# Designing a minibinder against actin-related protein 2/3 complex subunit 5

The target is actin-related protein 2/3 complex subunit 5 from Cryptophyceae.

Target sequence: MPSEDEQHRVAIQAREKQVLQLLSRPSAALKAALTDPPYSAKSPDVRKSSMKVVVKAIQGVQEKEIAGVIDELSGEEQDVLMKYLYRGLEEVEACNSLLKWHAILTEKAGVGCIMRVLADRNKL

Starting binder sequence: NKKEKKIIKKIKKILKSLIEYTDDPEIIAVAAYELAKSMLARNGLDSDDEIKKIASKLAKELEEELGDSKDYLKELEKYIAKLEKQ

Predicted structure:
């Protein structure tokens, strides 16, 4: 039986392929990227790989489209997205795009989303 | 030390960005604590005392730098007290 980390690696690789096939449909690409977050992964590189898939989905979205894409997410998906945004902002590679997504998501989901994400035991 | 200074600098940038979207000091205090916990854990430095130290320093520096009359340290102490009751 493959380890839990290896199972996550395989799933994240499949998810990346799916996201790349969906980039012409940004809401679908992002929803796919947010699927099955690897909360149980023990290796930091698995968590980072998952975050990079989300960043690829985000990078495919024009600024004027961000609000509409967020509106198509469920509340649960919005909470997962916020977790990934904070994870990306922790990296040295964090960019203005992540801050812009964070701002628009905060406007729409409210500060309650931030409170839940920051206090949640399930971390990315 | 160098790792702690880098962590404080990065978290402060995030908190200043967040302040643009909320005037609730509780949110900022919670963010300071939880971001300190997360980033210290990546470096193996996440004792309860070290988390509280870094979060308190962030809260004090924000109060001094922004001058916005928000009591971030008071809200942080409330949050820590809540966690210790659990």
């Amino acid at each position: 039986m493959p380890s839990e980390d290896e199972q996550h690696r395989v799933a994240i690789q499949a998810r990346e392929k799916q996201v790349l096939q969906l980039l012409s449909r940004p809401s679908a690409a992002l929803k796919a990227a947010l699927t099955d977050p690897p909360y149980s992964a023990k290796s930091p590189d698995v968590r980072k790989s998952s975050m990079k898939v989300v960043v690829k989905a985000i990078q495919g979205v024009q600024e004027k489209e961000i609000a509409g894409v967020i509106d198509e997410l469920s509340g649960e998906e919005q909470d997962v997205l916020m977790k990934y945004l904070y994870r990306g902002l922790e990296e040295v590679e964090a960019c203005n795009s992540l801050l812009k997504w964070h701002a628009i998501l905060t406007e729409k989901a409210g500060v309650g989303c931030i409170m839940r994400v920051l206090a949640d035991r399930n971390k990315l | 030390n160098k790792k702690e200074k880098k962590i404080i600098k990065k978290i402060k940038k995030i908190l200043k960005s967040l302040i643009e979207y909320t005037d609730d000091p509780e949110i900022i205090a919670v963010a300071a604590y939880e971001l300190a916990k997360s980033m210290l854990a990546r470096n193996g430095l996440d004792s309860d005392d070290e988390i509280k130290k870094i979060a308190s320093k962030l809260a004090k520096e924000l109060e001094e730098e922004l001058g916005d009359s928000k009591d971030y340290l008071k809200e942080l102490e409330k949050y820590i007290a809540k966690l210790e009751k659990q």

Every structure and every shift in binding described here is a computed prediction for the variant in question, and none is a measurement.

## Step 1: M39F

M39, on the binder's second helix, rests against the target's E90. Should we expect M39F to leave binding intact, or alter it?

Prediction: Alter it, for the better.

F39 keeps the contact with E90 and also reaches the target's L89. The broad, rigid ring probably covers this nonpolar surface more fully than a flexible methionine does. M39F enters the baseline, the best design so far, on which each new step is built.

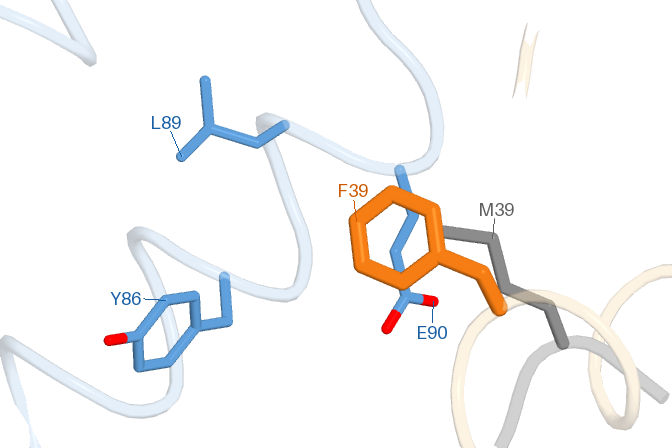
M39F beside target residues Y86, L89 and E90, with the old side chain in gray, the new one in orange and the target's residues in blue. Throughout, dashed lines are the polar contacts of just the one model drawn; the discussion ignores those that don't recur across predictions.

## Step 2: R42M

The binder's R42, also on helix 2, forms a salt bridge with the target's E90 while lying against the similarly charged R87. Should R42M be considered a gain-of-binding variant?

Prediction: No, it loses binding.

The variant cannot be placed on the target with confidence, so its contacts are unknown. Methionine has no charge to offer E90, and that pairing probably matters more than any relief from repulsion by R87. R42 stays.

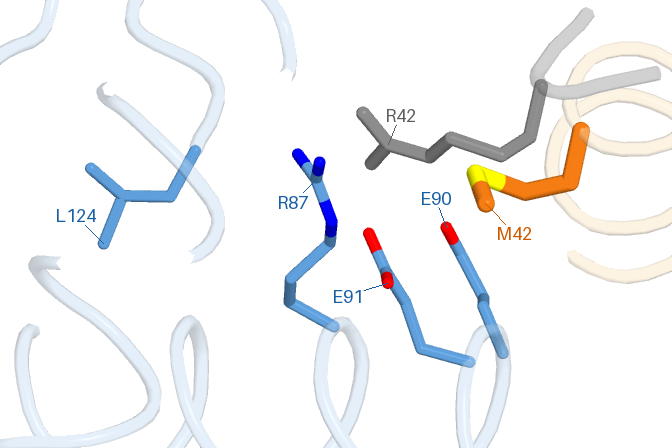
R42M with target residues R87, E90, E91 and L124.

## Step 3: Y21K/A31I

On binder helix 1, Y21 hydrogen bonds to the backbone of the target's A103 and touches T106 and E107. On helix 2, A31 only grazes the target's L118. Would you expect Y21K/A31I to loosen the binder's hold?

Prediction: No, it tightens it considerably.

K21 makes a salt bridge with E107, and I31 settles against the target's I114 and M115. Elsewhere, the binder's R42 lies closer along E90, and its I27 leaves M115. Both changes make chemical sense, one pairing opposite charges and the other filling space beside hydrophobic residues, but their contributions cannot be separated. Both join the baseline.

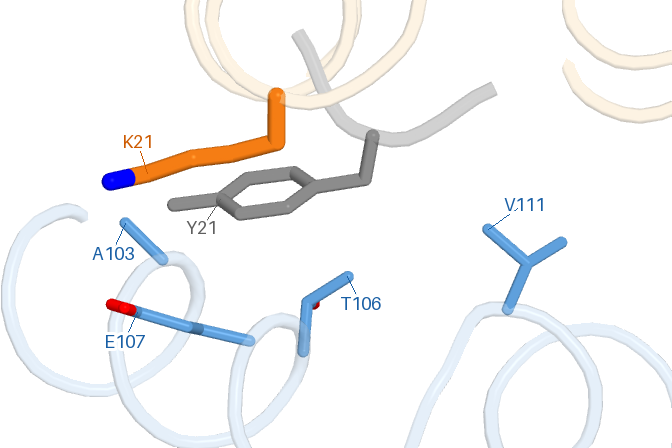
Y21K with target residues A103, T106, E107 and V111.

## Step 4: I31M/K85N

The binder's I31 sits against the target's I114 and M115, while K85, on binder helix 4, has no lasting contact with the target. What is the verdict on I31M/K85N?

Prediction: Unfavourable, with much weaker binding.

M31 keeps I114 but trades M115 for L118, and N85 makes no steady contact either. Suspicion falls on position 31, where a flexible chain may fit less snugly than branched isoleucine, although an effect of K85N cannot be excluded. Neither change is kept.

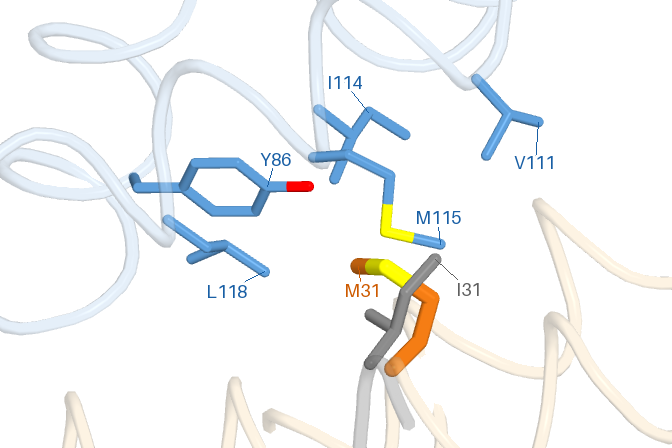
I31M with target residues Y86, V111, I114, M115 and L118.

## Step 5: S47T

S47 lies in a binder loop and makes no consistent contact with the target. Should we expect S47T to make a difference to binding?

Prediction: No, it leaves binding essentially intact.

T47 does not engage the target either, so its extra methyl group presumably has nothing to act on. The baseline keeps S47.

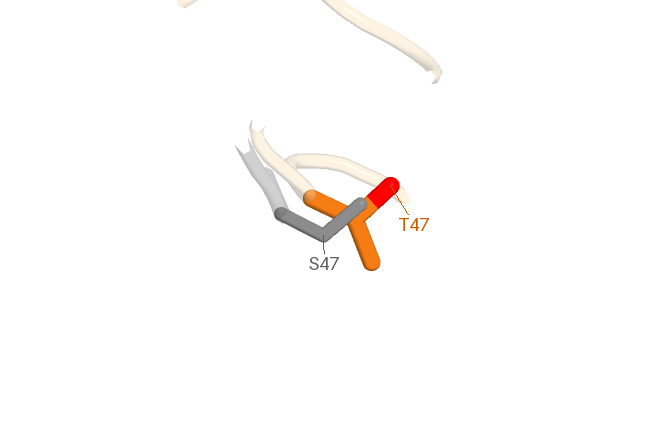
S47T, with no target residue near enough to be drawn.

## Step 6: E34W/L35F

These neighbours on binder helix 2 both touch the target's L118, and L35 also meets Y86. Does E34W/L35F count as a gain-of-binding variant?

Prediction: No, it loses a great deal of binding.

W34 still touches L118, while F35 retains only Y86. Adjacent aromatic rings may be too bulky for the helix to seat well, though either change could be responsible. More hydrophobic surface is no guarantee of a better fit, and both are dropped.

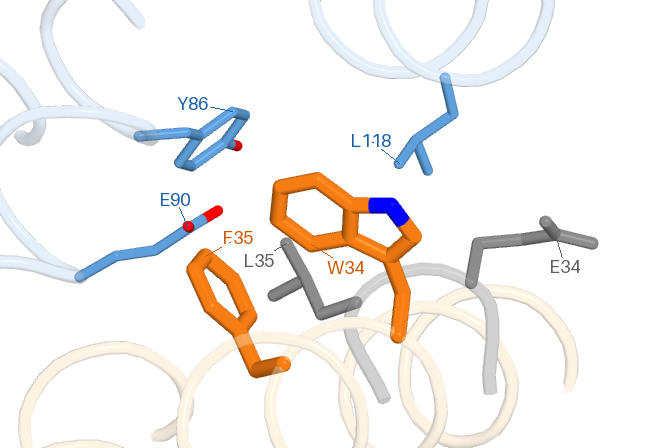
E34W/L35F with target residues Y86, E90 and L118.

## Step 7: L35I

The binder's L35 again starts in contact with the target's Y86 and L118. Would you expect L35I, on its own, to loosen the hold?

Prediction: Yes, it loosens.

I35 has the same partners, so the contacts do not explain the loss. Isoleucine branches closer to the backbone, which may suit this space or the helix less well. With phenylalanine also part of a poorer variant, leucine's particular shape seems to matter, and L35 remains.

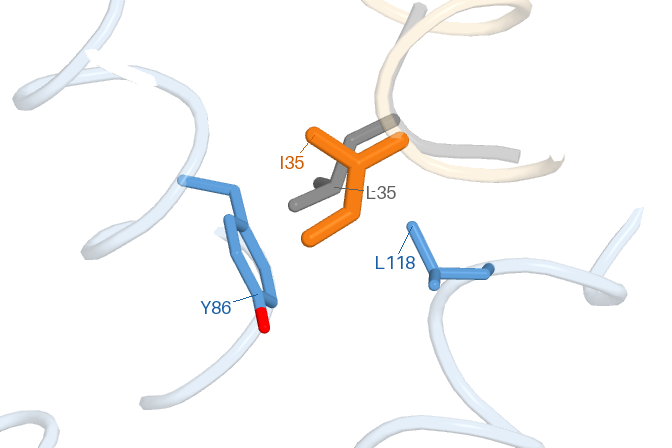
L35I with target residues Y86 and L118.

## Step 8: K21M/I31Y

The binder's K21 pairs with the target's E107, and its I31 lies against I114 and M115. How should we judge K21M/I31Y?

Prediction: Unfavourable, as binding weakens sharply.

No reliable bound arrangement emerges. Methionine cannot form the salt bridge, and tyrosine brings a large ring and a polar hydroxyl to a site that accommodates a compact hydrophobic group. Either could be the cause, and the baseline takes neither.

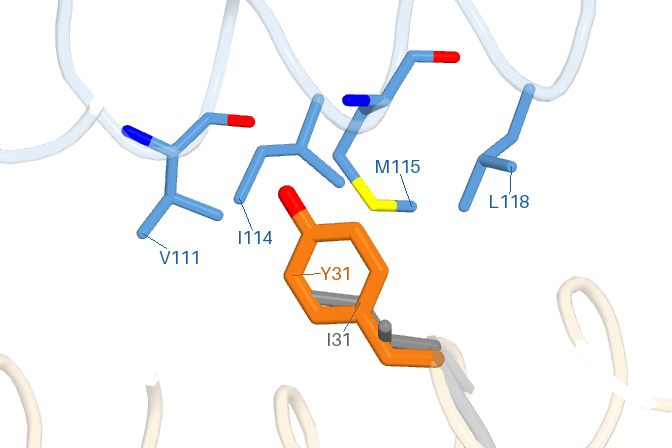
I31Y, with the variant laid onto the earlier design's pose, beside target residues V111, I114, M115 and L118.

## Step 9: S17T/L18V

On binder helix 1, S17 just brushes the target's L99 and A103, and L18 rests on I114. Should we expect S17T/L18V to leave binding as it is, or shift it?

Prediction: Shift it, for the better.

T17 makes firm contact with A103, while the smaller V18 only skims the target's H102, V111 and I114. The binder's I14 now reaches H102, and its K10 moves a hydrogen bond from the backbone of the target's E90 to that of E91. Adding a little bulk at one position and trimming the next may let the helix settle more comfortably. The two changes enter the baseline together.

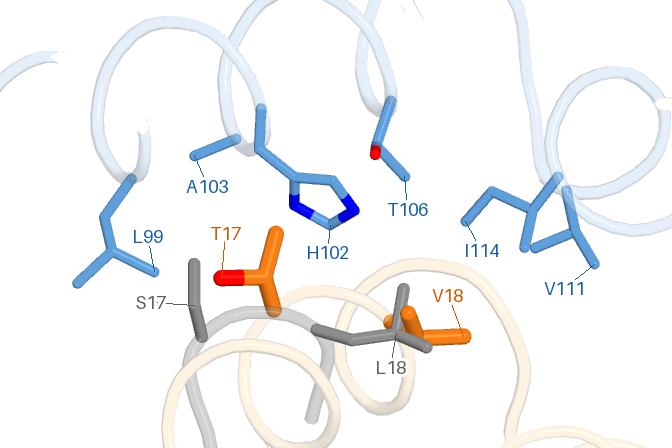
S17T/L18V with target residues L99, H102, A103, T106, V111 and I114.

## Step 10: K6T/V18L

Both binder residues are on helix 1 and make only light contact, K6 with the target's V92 and V18 with H102, V111 and I114. Is K6T/V18L a gain-of-binding variant?

Prediction: No, it loses binding.

T6 has no steady partner. The restored L18 presses on the target's T106 and I114, and the binder's K10 gains a hydrogen bond to the backbone of V92. Added contacts, then, need not mean a better design. The result fits a preference for valine at 18, but shortening residue 6 could also explain it. Both changes are discarded.

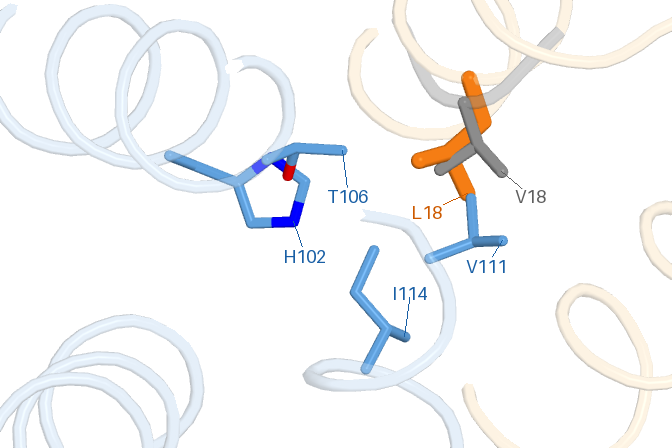
V18L with target residues H102, T106, V111 and I114.

## Step 11: K13I

K13, on binder helix 1, lies against the target's L99. Would you expect K13I to weaken the binder's grip?

Prediction: No, it tightens it.

I13 touches the same leucine, now with a wholly nonpolar side chain, which is probably a better match than charged lysine. Nearby, the binder's K3 picks up the target's V92 and its T17 picks up T106, while its I14 lets go of L89. K13I is carried into the baseline.

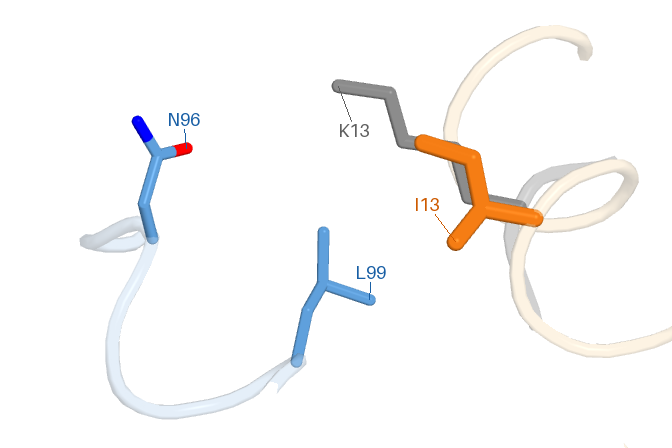
K13I with target residues N96 and L99.

## Step 12: R42E

The binder's R42 touches the target's R87 and E90 and forms a salt bridge with the latter. What is the verdict on reversing its charge with R42E?

Prediction: Unfavourable, with far weaker binding.

E42 still lies against E90, now placing negative charge beside negative charge, and gains no salt bridge with R87. The binder's V30 also loses the target's M115. Together with R42M, this suggests that E90 is the partner this position must satisfy. The baseline retains R42.

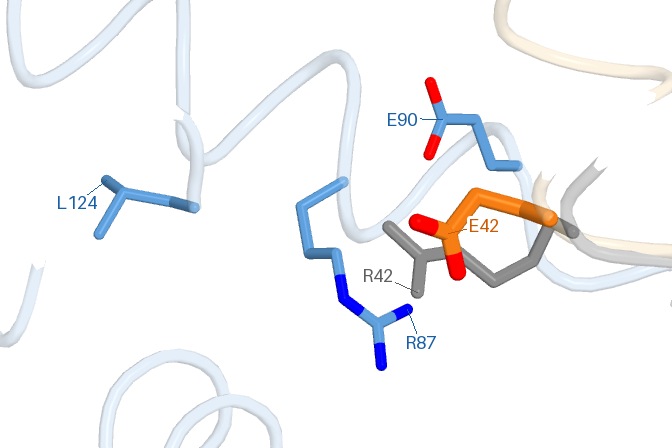
R42E with target residues R87, E90 and L124.

## Step 13: I27E/R42K

On binder helix 2, I27 lightly touches the target's V111 and M115, and R42 bridges to E90. Should we expect I27E/R42K to preserve binding, or alter it?

Prediction: Alter it, much for the worse.

E27 only grazes V111. K42 touches E90 without a salt bridge and stays near the positive R87, and the binder's K21 loses its bridge to E107. Lysine may lack arginine's reach and geometry, and glutamate may be unwelcome beside a hydrophobic patch. The blame cannot be divided, and neither change is kept.

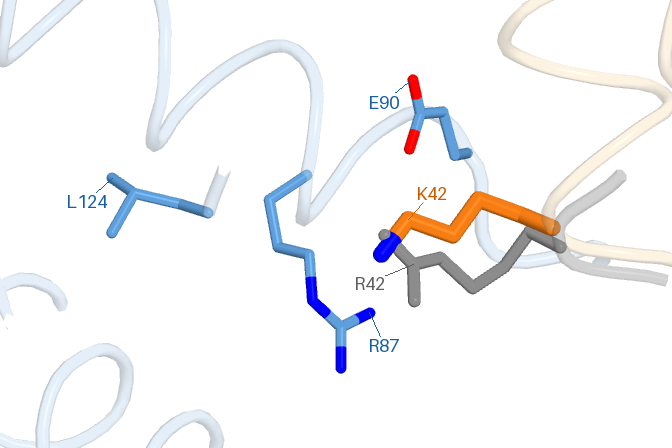
R42K with target residues R87, E90 and L124.

## Step 14: T17L

T17, on binder helix 1, nestles against the target's A103 and T106. Should T17L be considered a gain-of-binding variant?

Prediction: No, binding drops.

L17 keeps A103 but loses T106. The binder's V18 and K21 move onto the target's V111, while its T22 leaves V111 and its K3 leaves V92. This reshuffling suggests that leucine is too large for the spot and nudges the helix out of position. T17 stays.

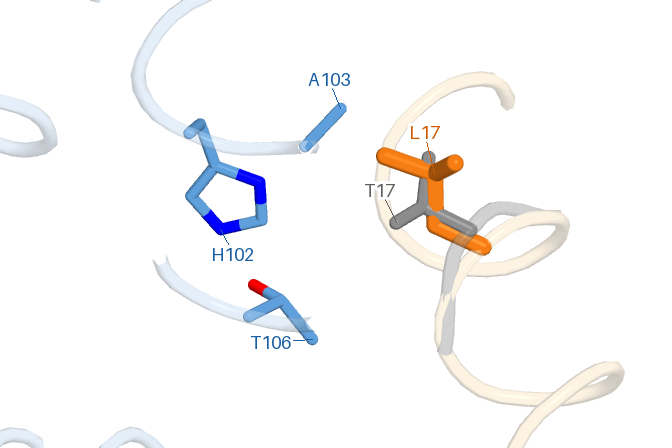
T17L with target residues H102, A103 and T106.

## Step 15: K6Y

In the current baseline, K6 on helix 1 rests on V92, in a loop of the target. Would you expect K6Y to loosen the hold?

Prediction: No, the hold is about the same.

Y6 rests on V92 too. At this edge of the interface, an aromatic ring and lysine's long carbon chain seem to serve equally well. With nothing clearly gained, the baseline keeps K6.

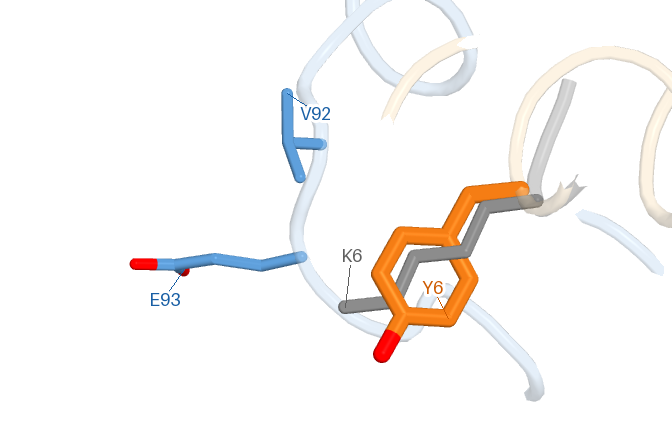
K6Y with target residues V92 and E93.

## Step 16: I13E/E26D

The binder's I13 covers the target's L99, while E26, on binder helix 2, has no stable contact with the target. Where does I13E/E26D leave us?

Prediction: Worse off, with weaker binding.

E13 still touches L99, and D26 finds no partner. The binder's I14 regains L89 and its K3 loses V92, undoing some of the shifts seen with K13I. Lysine and glutamate both appear in poorer designs than isoleucine, so L99 probably prefers a nonpolar neighbour, though E26D may contribute here. The baseline is unchanged.

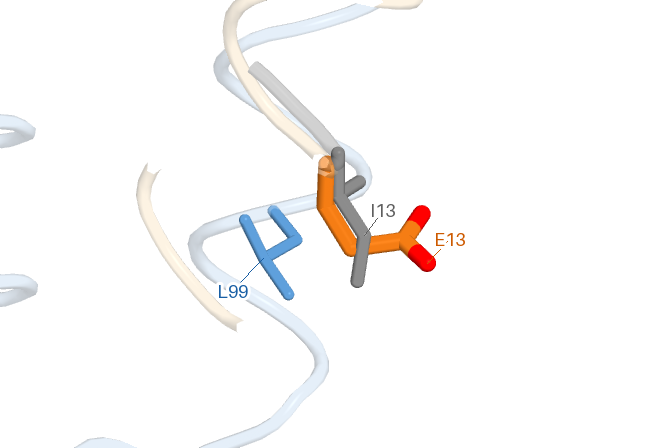
I13E with target residue L99.

## Step 17: I31L

The binder's I31 now contacts the target's I114, M115 and L118. Should we expect I31L, a swap between isomers, to leave binding intact or alter it?

Prediction: Alter it, for the worse.

L31 holds only M115. The binder's V18, L35 and F39 gain contacts with the target's V111, L118 and Y86, respectively, but the K21 salt bridge disappears, as do the contacts of binder T22 with V111 and binder V30 with M115. Because this change comes alone, it is the clearest sign that isoleucine's shape matters here, in keeping with the methionine and tyrosine variants. I31 is retained.

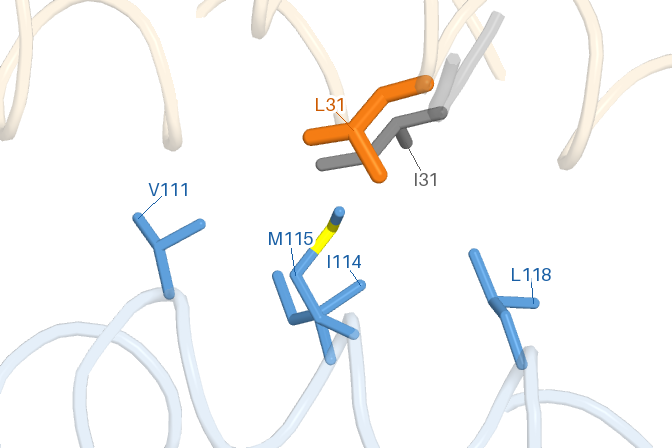
I31L with target residues V111, I114, M115 and L118.

## Step 18: F39Y

The binder's F39 lies against the target's L89 and E90. Should F39Y, which adds just a hydroxyl group, be considered a gain-of-binding variant?

Prediction: No, it loses binding by a wide margin.

Y39 keeps E90 but loses L89. The binder's R42 gains a hydrogen bond to the backbone of the target's L124, and its K3 loses V92. The hydroxyl probably crowds a nonpolar site or is costly to bury there. Of the residues tried at 39, only phenylalanine reaches L89, and it stays.

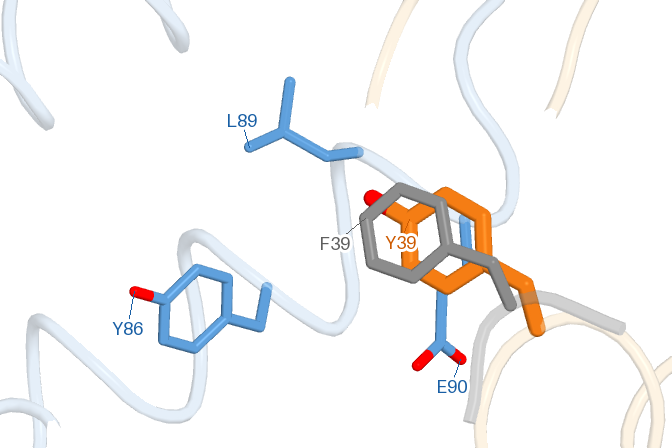
F39Y with target residues Y86, L89 and E90.

## What this target wants from a binder

The best design is the baseline reached in step 11, carrying K13I/S17T/L18V/Y21K/A31I/M39F. It is predicted to bind far better than the starting design, and its interface is modelled with confidence.

Final binder sequence: NKKEKKIIKKIKIILKTVIEKTDDPEIIAVIAYELAKSFLARNGLDSDDEIKKIASKLAKELEEELGDSKDYLKELEKYIAKLEKQ

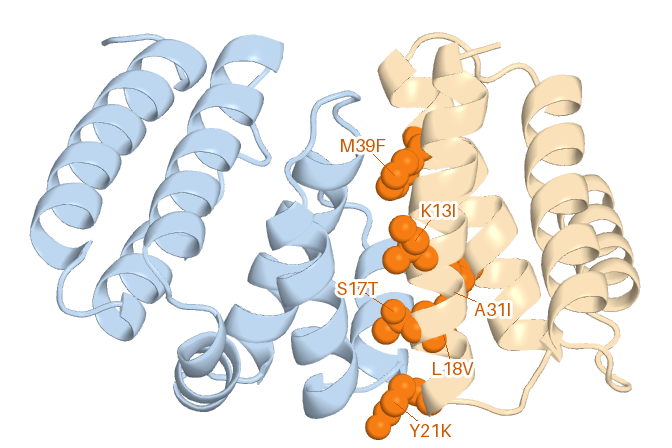
The whole final complex, with the target in pale blue, the binder in pale orange and the side chains that differ from the start as orange spheres.

On binder helix 2, the predictions favour nonpolar side chains of quite specific shape: isoleucine at 31 against the target's I114, M115 and L118, leucine at 35 against Y86, and phenylalanine at 39 against L89 and E90. They also favour arginine at 42, which pairs with E90 despite the nearby R87, while the binder's S38 hydrogen bonds to the same glutamate.

On binder helix 1, they favour a hydrophobic residue at 13 over the target's L99 and a small threonine at 17 against A103 and T106. Valine at 18 and lysine at 21, the latter paired with the target's E107, belong to the favoured combination, though neither is tested alone. Binder position 6 tolerates lysine or tyrosine, and loop position 47 tolerates serine or threonine.

The predictions argue against removing or reversing the charge at 42, putting leucine at 17 and adding a hydroxyl at 39. Less certainly, since these changes come in pairs, they disfavour acidic residues at 13 and 27 and bulky rings at 31, 34 and 35. Even exchanging leucine and isoleucine at 31 or 35 weakens predicted binding, so this surface appears to need the right shape as well as the right chemistry.